Substitutions in a Minibinder against a Phage Integrase Family Protein

The target was a phage integrase family protein from Chryseobacterium.

Target sequence: MTKEELSKIEKYQFTAERLQIVADMFIFCCYSGLAYNEMANLEKSHIINGFDGNEWINMKRAKTQQTLSIPLLNKSKMMIEKYKNVDETKVLPSLSNQKFNTYLKEIADIVGIDKRLTHHLARRTFATTVLLYNDVPMEIVSELLGHSKITITQEHYAKVVNKKVSEQMIKLNSKL

Starting binder: MSEEEKEKDRERRIELKGELFAAVLYLKDSGVSRKKFDSLMNRFYKILDGEFNYEEIESLIEDIKSI

Predicted starting complex, target first:
């Protein structure tokens, strides 16, 4: 999605609560790079204070031993704060994948976006519109999407990578 | 190149990089052999470490999509 298309969704005030929730969840994917299943399973315990003074998503993928470590952008923090009281454990409201996709179709029609809104499009939007267009290096985009060459079990290497990720995300927040 | 042509080229490069990242996401879910997965991922890591190259990126995207 272009910056203009993403902004249309961000600025639109939906009267139906079900559509506002799904639009907010989609925006969260665009600024975090999480897959639908990762977002659906995201718990408050996965939000930790990082070494850099920022909050981070820190969670393990269900199918692998790979740890996902993502510094939160301000727009992602806004969504976490908005929904902090909806559930004791989960970060965001619960919806089935089928309802999520059905409501995204309605959102696209209402806002006037000629693209099929999916969580795959949200992740591509994270990689391109949010990161690459703001001069984030490809290797940092790769780390944020979970394409790391090295597993998190190499602690000293993970510290070096996380420092580079932190520097880029702090810089990105000033541009957003 | 004009300023308009430079911006169109920058946009094209970013969109190609985005297509590569999407292809790598598909590769992780594709169920290909460990050997083929490792071979394709090593090409991806070399692209991350190197200078931008249209042909190298396009070739990798095509090889992943042909699975």
């Amino acid at each position: 999605m272009t910056k203009e298309e993403l902004s249309k969704i961000e600025k639109y005030q939906f009267t139906a609560e079900r559509l506002q929730i799904v639009a907010d969840m989609f925006i969260f994917c665009c600024y975090s790079g999480l897959a639908y299943n990762e977002m659906a399973n995201l718990e408050k315990s996965h939000i930790i204070n990082g070494f850099d003074g920022n909050e981070w998503i820190n969670m393990k993928r269900a199918k692998t031993q790979q740890t996902l470590s993502i510094p939160l952008l301000n727009k992602s923090k806004m969504m976490i704060e908005k929904y902090k009281n909806v559930d004791e454990t989960k970060v965001l409201p619960s919806l089935s994948n089928q309802k999520f996709n059905t409501y995204l179709k309605e959102i696209a029609d209402i806002v006037g976006i000629d693209k099929r809104l999916t969580h795959h499009l949200a992740r591509r939007t994270f990689a391109t519109t949010v990161l690459l267009y703001n001069d984030v290096p490809m290797e940092i985009v790769s780390e944020l999407l979970g394409h790391s060459k090295i597993t998190i079990t190499q602690e000293h290497y993970a510290k070096v990578v996380n420092k580079k990720v932190s520097e880029q995300m702090i810089k990105l927040n000033s541009k957003l | 190149m004009s300023e308009e042509e430079k911006e169109k080229d920058r946009e094209r490069r970013i969109e190609l990089k985005g297509e590569l990242f999407a292809a790598v996401l598909y590769l992780k879910d594709s169920g290909v052999s460990r050997k083929k997965f490792d071979s394709l991922m090593n090409r991806f890591y070399k692209i991350l470490d190197g200078e931008f190259n249209y042909e190298e990126i396009e070739s990798l995207i095509e090889d992943i999509k042909s699975i």

All complexes were modelled, and all binding outcomes were predicted from them rather than measured.

Step 1. Serine went in place of Ala22, which lacked steady contacts, and glutamine in place of Lys28, which hydrogen-bonded to target Gly146 and His147. The variant was predicted to outperform the starting binder and became the incumbent. Ser22 grazed target Arg124, while Gln28 kept the His147 bond and probably relieved repulsion from target Arg61.

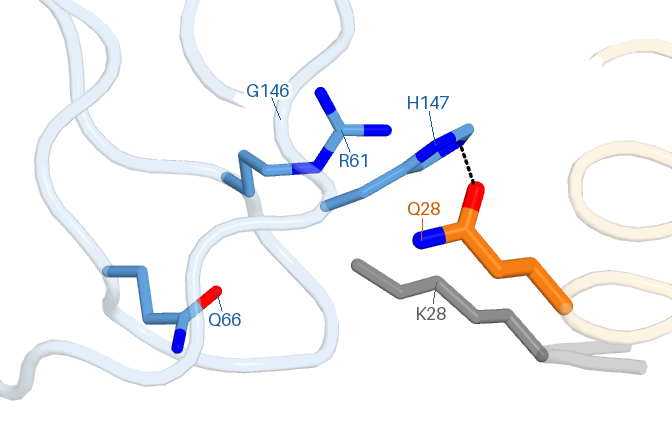
Glutamine (orange) in place of Lys28 (gray), with target Arg61, Gly146 and His147 (blue). In every panel, a dashed line is a polar contact in that particular model; the text counts only contacts that most of the models share.

Step 2. Isoleucine went in place of both Lys17, which lay against target Leu132 and Met138, and Phe44, against target Ser142 and His147. The binding prediction was a large loss. No reliable pose emerged; perhaps the shorter, branched side chains fitted poorly.

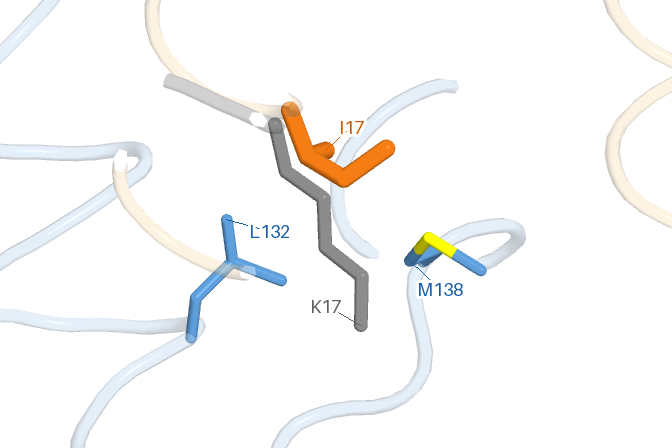
Isoleucine in place of Lys17, with target Leu132 and Met138.

Step 3. Arginine went in place of Lys17, valine in place of Phe21 and aspartate in place of Leu25. Phe21 had covered a hydrophobic target patch including Leu132, Met138 and Leu145; Leu25 had touched target Arg123 and His147. Modelled engagement improved, making this the incumbent. Arg17 kept lysine's contacts, and Val21 met target Ala127, Leu145 and His147. Asp25 formed a salt bridge with Arg123 and took over from Gln28 in bonding to His147, plausibly suiting these polar partners better than leucine.

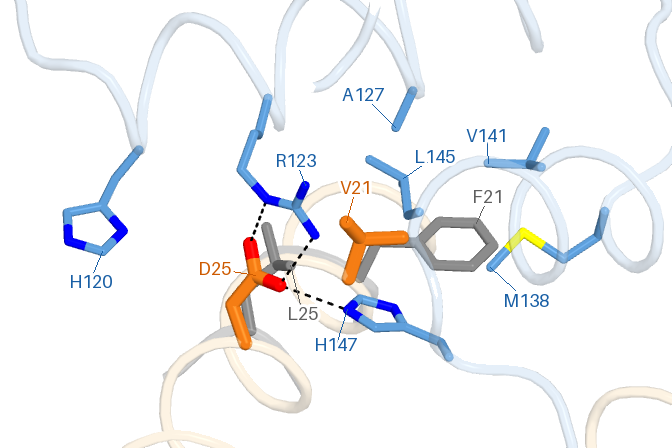
Valine in place of Phe21 and aspartate in place of Leu25, with target Arg123, Leu145 and His147.

Step 4. Glutamate went in place of Gln28, now bonded to the target's Gly146 backbone, and serine in place of Asp29, salt-bridged to target Lys63. These substitutions sharply decreased predicted affinity. The pose was uncertain, but glutamate's inability to donate a hydrogen bond may have mattered.

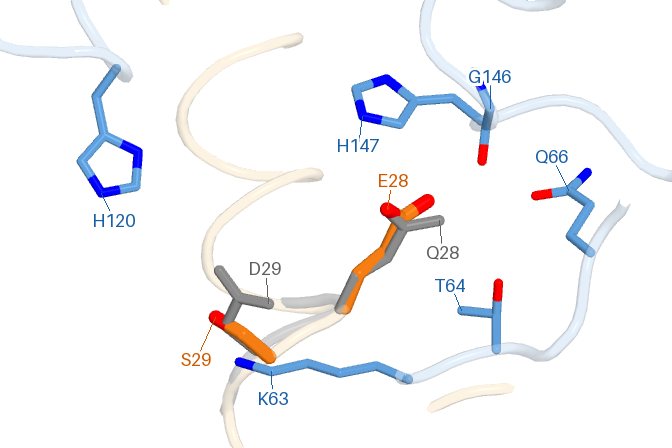
Glutamate in place of Gln28 and serine in place of Asp29, overlaid near target Lys63 and Gly146.

Step 5. Histidine went in place of Arg10, glutamine in place of Glu15 and serine in place of Tyr45. Arg10 and Glu15 had paired with target Asp135 and Arg124 respectively; Tyr45 had rested on target Ser148 and Lys149. The computed effect was reduced engagement. Gln15 still bonded to target Tyr133, but both salt bridges and most of tyrosine's packing vanished, probably explaining the decline.

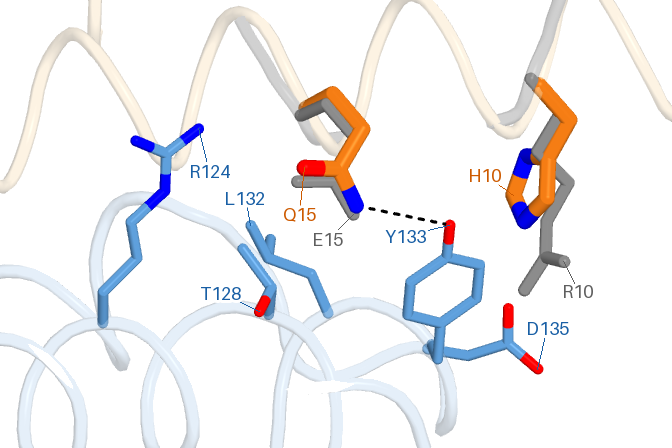
Histidine in place of Arg10 and glutamine in place of Glu15, with target Arg124 and Asp135.

Step 6. Lysine went in place of Arg10, phenylalanine in place of Glu11 and tyrosine in place of Glu15; all three originals touched target Tyr133. The modelled interaction suffered greatly. Phe11 still touched Tyr133 and Lys10 paired with target Asp135, but Tyr15 only brushed target Arg124. Losing that salt bridge and the Tyr133 hydrogen bonds probably contributed.

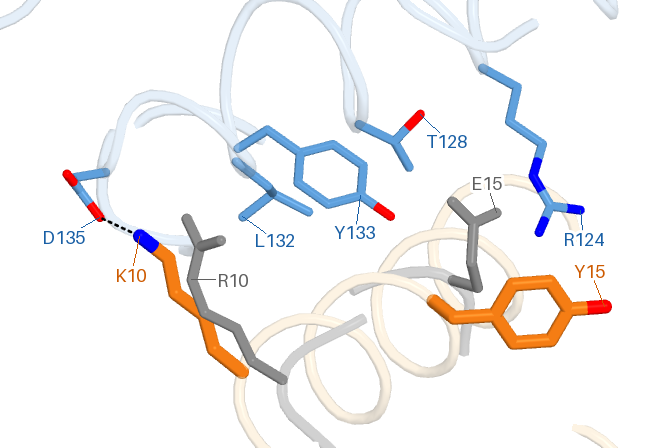
Lysine in place of Arg10 and tyrosine in place of Glu15, with target Arg124, Tyr133 and Asp135.

Step 7. Arginine went in place of Glu19, and glutamine in place of both Ser22 and Leu48. The first two had grazed target Arg124; Leu48 had contacted target Met138 and Ser142. The variant was predicted to underperform the incumbent badly. It docked differently, with Gln48 brushing target Asn37, possibly because a hydrophobic anchor was gone.

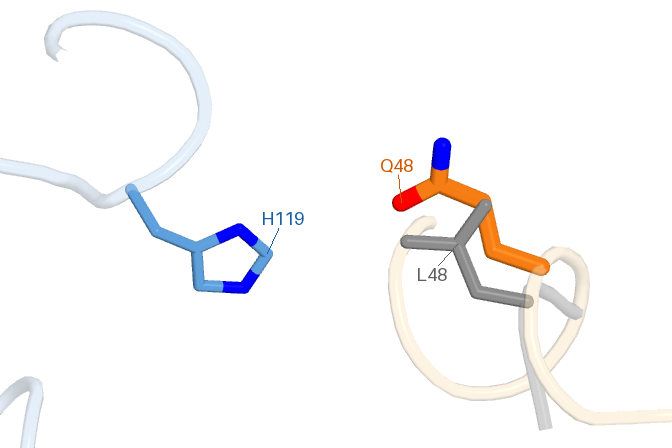
Glutamine in place of Leu48, with the earlier binder overlaid and target His119 shown.

Step 8. Tryptophan went in place of Arg17, tyrosine in place of Asp25 and histidine in place of Gln28, whose target partners included Met138, Arg123 and Gly146 respectively. The prediction was a heavy loss of binding. All three newcomers packed against the target, which apparently could not compensate for the polar bonds of Asp25 and Gln28.

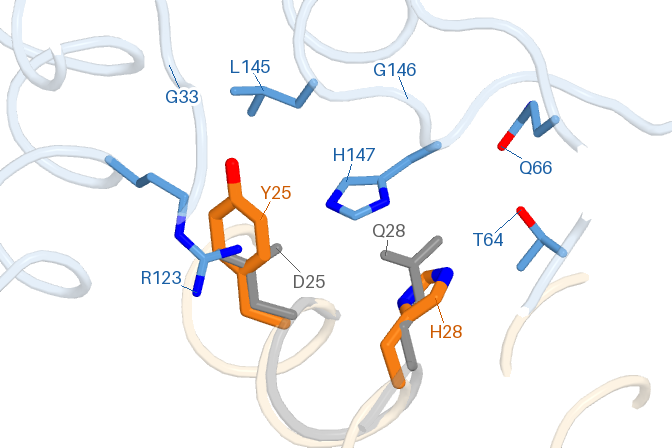
Tyrosine in place of Asp25 and histidine in place of Gln28, with target Arg123, Gly146 and His147.

Step 9. Asparagine went in place of Asp25, leucine in place of Gln28 and glutamine in place of Leu48, which had contacted target Arg123, Gly146 and Met138 respectively. Modelled engagement was far worse than the incumbent's. No dependable pose was found; removing a charge, a hydrogen bond or hydrophobic packing could each have contributed.

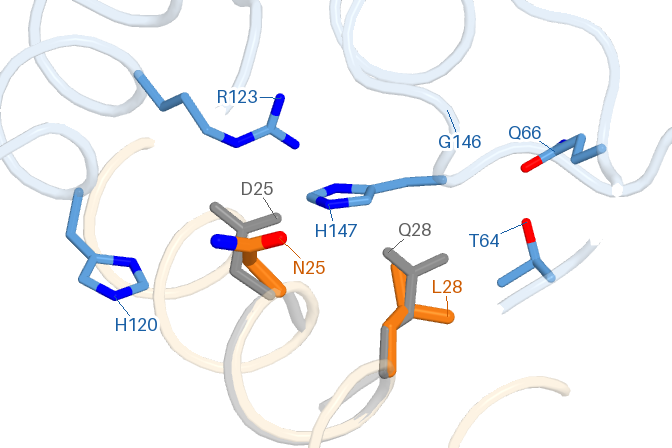
Asparagine in place of Asp25 and leucine in place of Gln28, overlaid near target Arg123 and Gly146.

Step 10. Isoleucine went in place of both Arg10 and Val24, and glutamate in place of Ser22; the originals met target Asp135, His147 and, faintly, Arg124 respectively. These substitutions decreased predicted affinity. Ile24 kept its contact and Glu22 gained a salt bridge with Arg124, but Ile10 had no steady partner, which probably cost more.

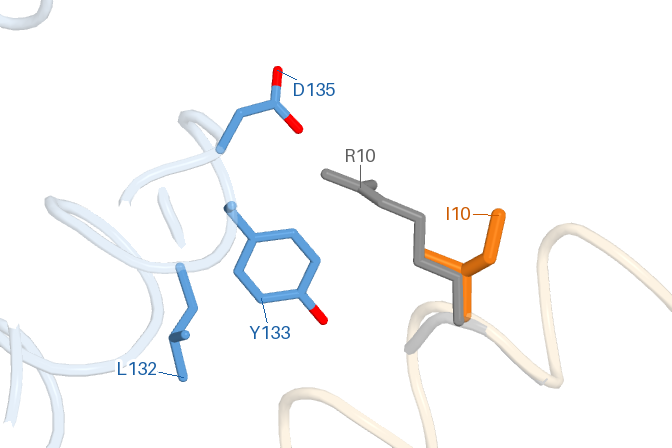
Isoleucine in place of Arg10, with target Tyr133 and Asp135.

Step 11. Threonine went in place of Gln28 and serine in place of Asp29, the partners of target Gly146 and Lys63. The computed effect was greatly reduced engagement. The binder shifted and neither new residue held a contact, perhaps for lack of reach.

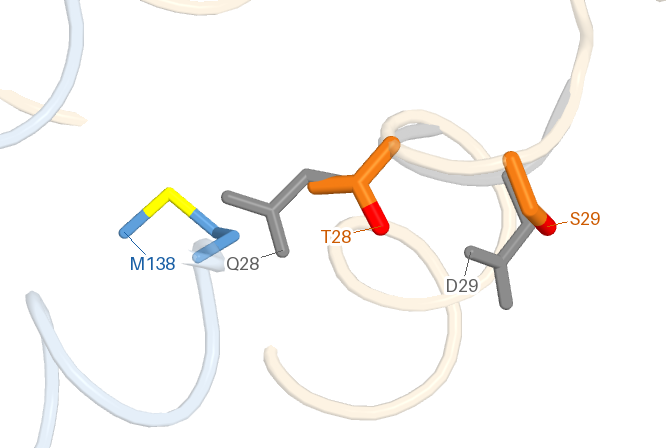
Threonine in place of Gln28 and serine in place of Asp29, with the earlier binder overlaid and target Met138 shown.

Step 12. Aspartate went in place of Glu11, tyrosine in place of Glu15 and phenylalanine in place of Tyr45, whose target partners included Tyr133, Arg124 and Lys149 respectively. The modelled interaction suffered. Asp11 hydrogen-bonded to Tyr133 and Phe45 stayed packed, so the likeliest cost was Glu15's bonds, although binder Glu19 now paired with Arg124.

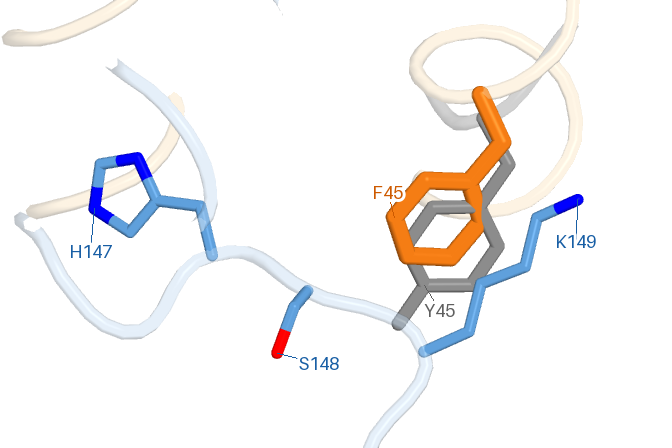
Phenylalanine in place of Tyr45, with target His147, Ser148 and Lys149.

Step 13. Serine went in place of Asp25, leucine in place of Phe44 and phenylalanine in place of Leu48. Asp25 had paired with target Arg123; the others had touched target Ser142. The variant was predicted to fall far short of the incumbent. Its placement was unreliable, so contacts offered no explanation.

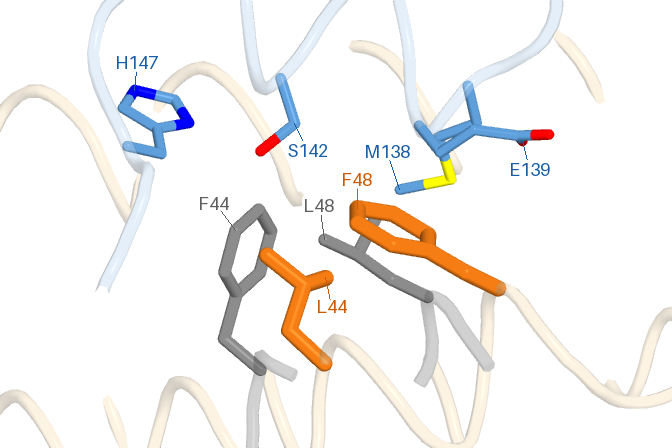
Leucine in place of Phe44 and phenylalanine in place of Leu48, with target Met138 and Ser142.

Step 14. Tyrosine went in place of Arg17, lysine in place of Ser22 and aspartate in place of Gln28, which had lain by target Met138, Arg124 and Gly146 respectively. The binding prediction was a steep loss. No clear pose emerged, though Lys22 may have repelled Arg124, and Asp28 lacked glutamine's hydrogen-bond donor.

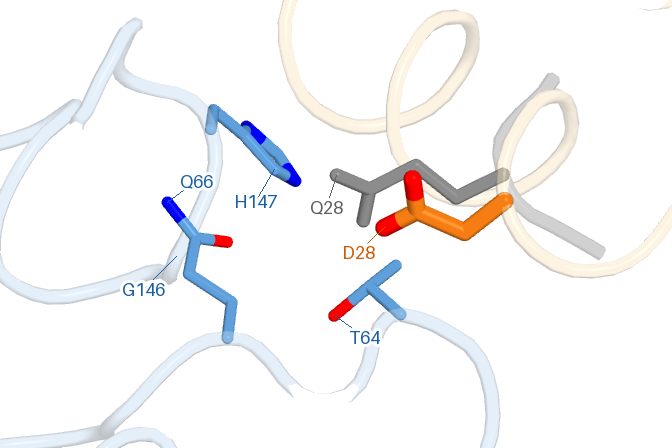
Aspartate in place of Gln28, overlaid near target Gly146 and His147.

Step 15. Glycine went in place of Ile14, tyrosine in place of Glu15 and isoleucine in place of Val21, whose target partners included Leu132, Arg124 and Leu145 respectively. Modelled engagement was much poorer. The binder shifted, bringing Ile21 against target Met138 and detaching binder positions 10, 11 and 15. Glycine, which lacks a side chain and destabilizes helices, may have loosened this stretch.

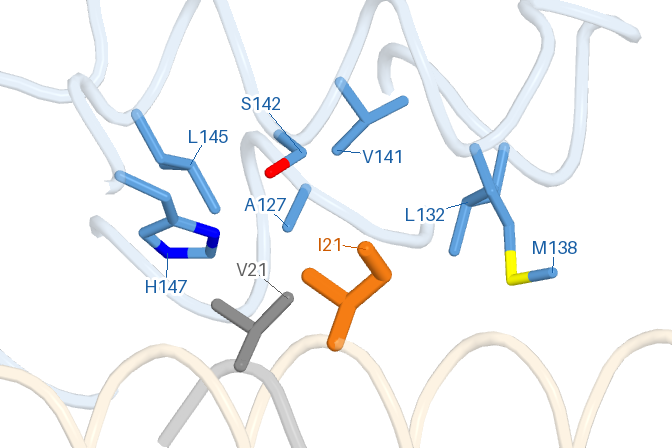
Isoleucine in place of Val21, with target Leu132, Met138 and Leu145.

Step 16. Glutamine went in place of Glu11, tyrosine in place of Phe44 and histidine in place of Tyr45, which had rested on target Tyr133, Ser142 and Lys149 respectively. Predicted affinity was essentially unchanged, and the incumbent stayed. Those contacts persisted, probably explaining the tolerance, while new hydrogen bonds from Tyr44 and His45 brought no evident net gain.

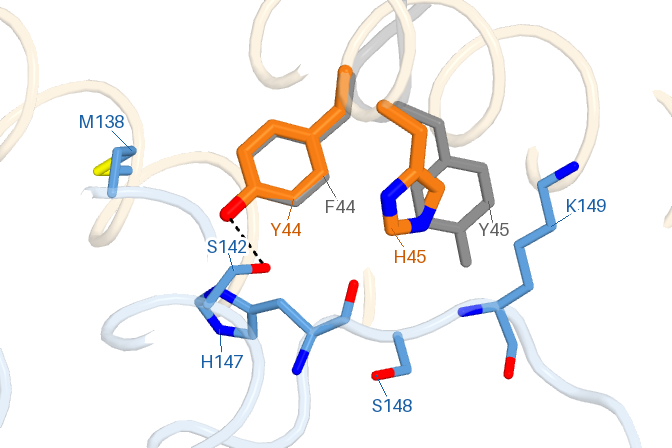
Tyrosine in place of Phe44 and histidine in place of Tyr45, with target Ser142 and Lys149.

Step 17. Glutamate went in place of Asp29, the partner of target Lys63, and lysine in place of Tyr45, which touched target Ser148 and Lys149. Computed engagement was comparable, and the incumbent was retained. Glu29 merely grazed target His120 and Lys45 held no contact, suggesting that the original contacts were dispensable.

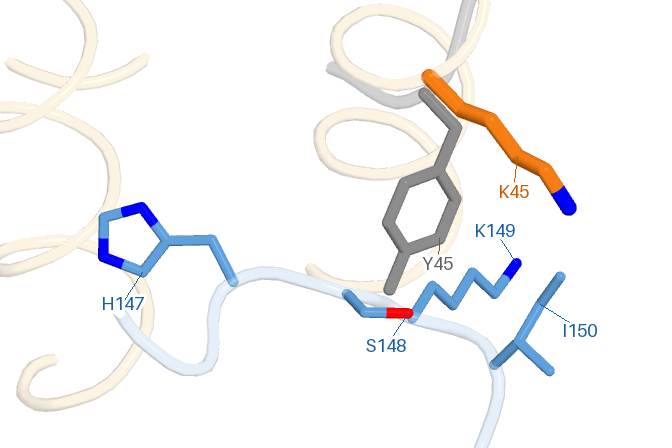
Lysine in place of Tyr45, with target Ser148 and Lys149.

Step 18. Asparagine went in place of Asp25, the partner of target Arg123, and alanine in place of Leu48, which touched target Met138 and Ser142. The modelled interaction suffered severely. No trustworthy pose emerged; lost charge, lost bulk or both may have been responsible.

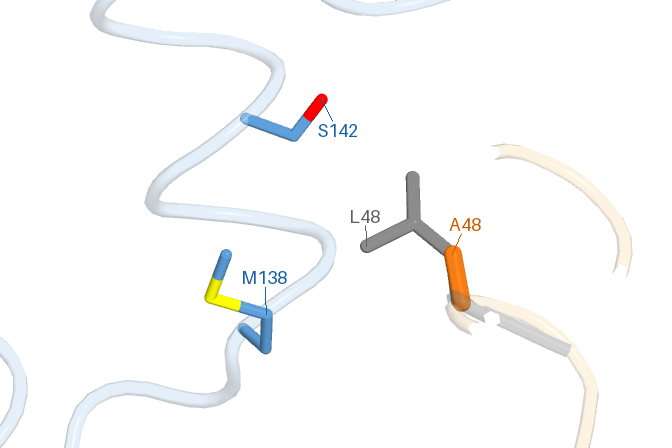
Alanine in place of Leu48, overlaid near target Met138 and Ser142.

The best design came from step 3. Carrying Arg17, Val21, Ser22, Asp25 and Gln28, it had a confidently modelled interface and was predicted to bind far better than the starting binder.

Final binder: MSEEEKEKDRERRIELRGELVSAVDYLQDSGVSRKKFDSLMNRFYKILDGEFNYEEIESLIEDIKSI

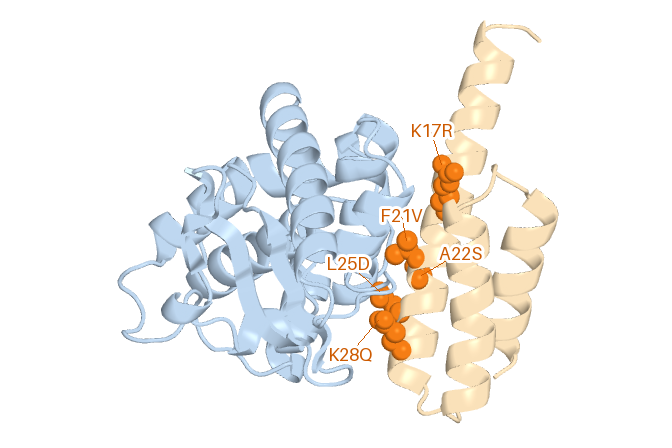
The final complex, with target pale blue, binder pale orange and substituted side chains as orange spheres.

On the binder's first helix, the predictions favored complementary charges: Arg10 opposite target Asp135, Glu15 opposite target Arg124 and Asp25 opposite target Arg123. They also favored neutral Gln28 at the target's Gly146 backbone, and packing by Ile14, Arg17 and Val21 across target Leu132, Met138 and Leu145. On the second helix, they favored an aromatic residue at 44 and leucine at 48, near target Ser142.

Binder positions 11, 29 and 45 tolerated some change. The predictions disfavored variants that removed the three favored charges, replaced Gln28 or Leu48, or put glycine at 14. Because substitutions always came in groups, each single-position preference remained an inference.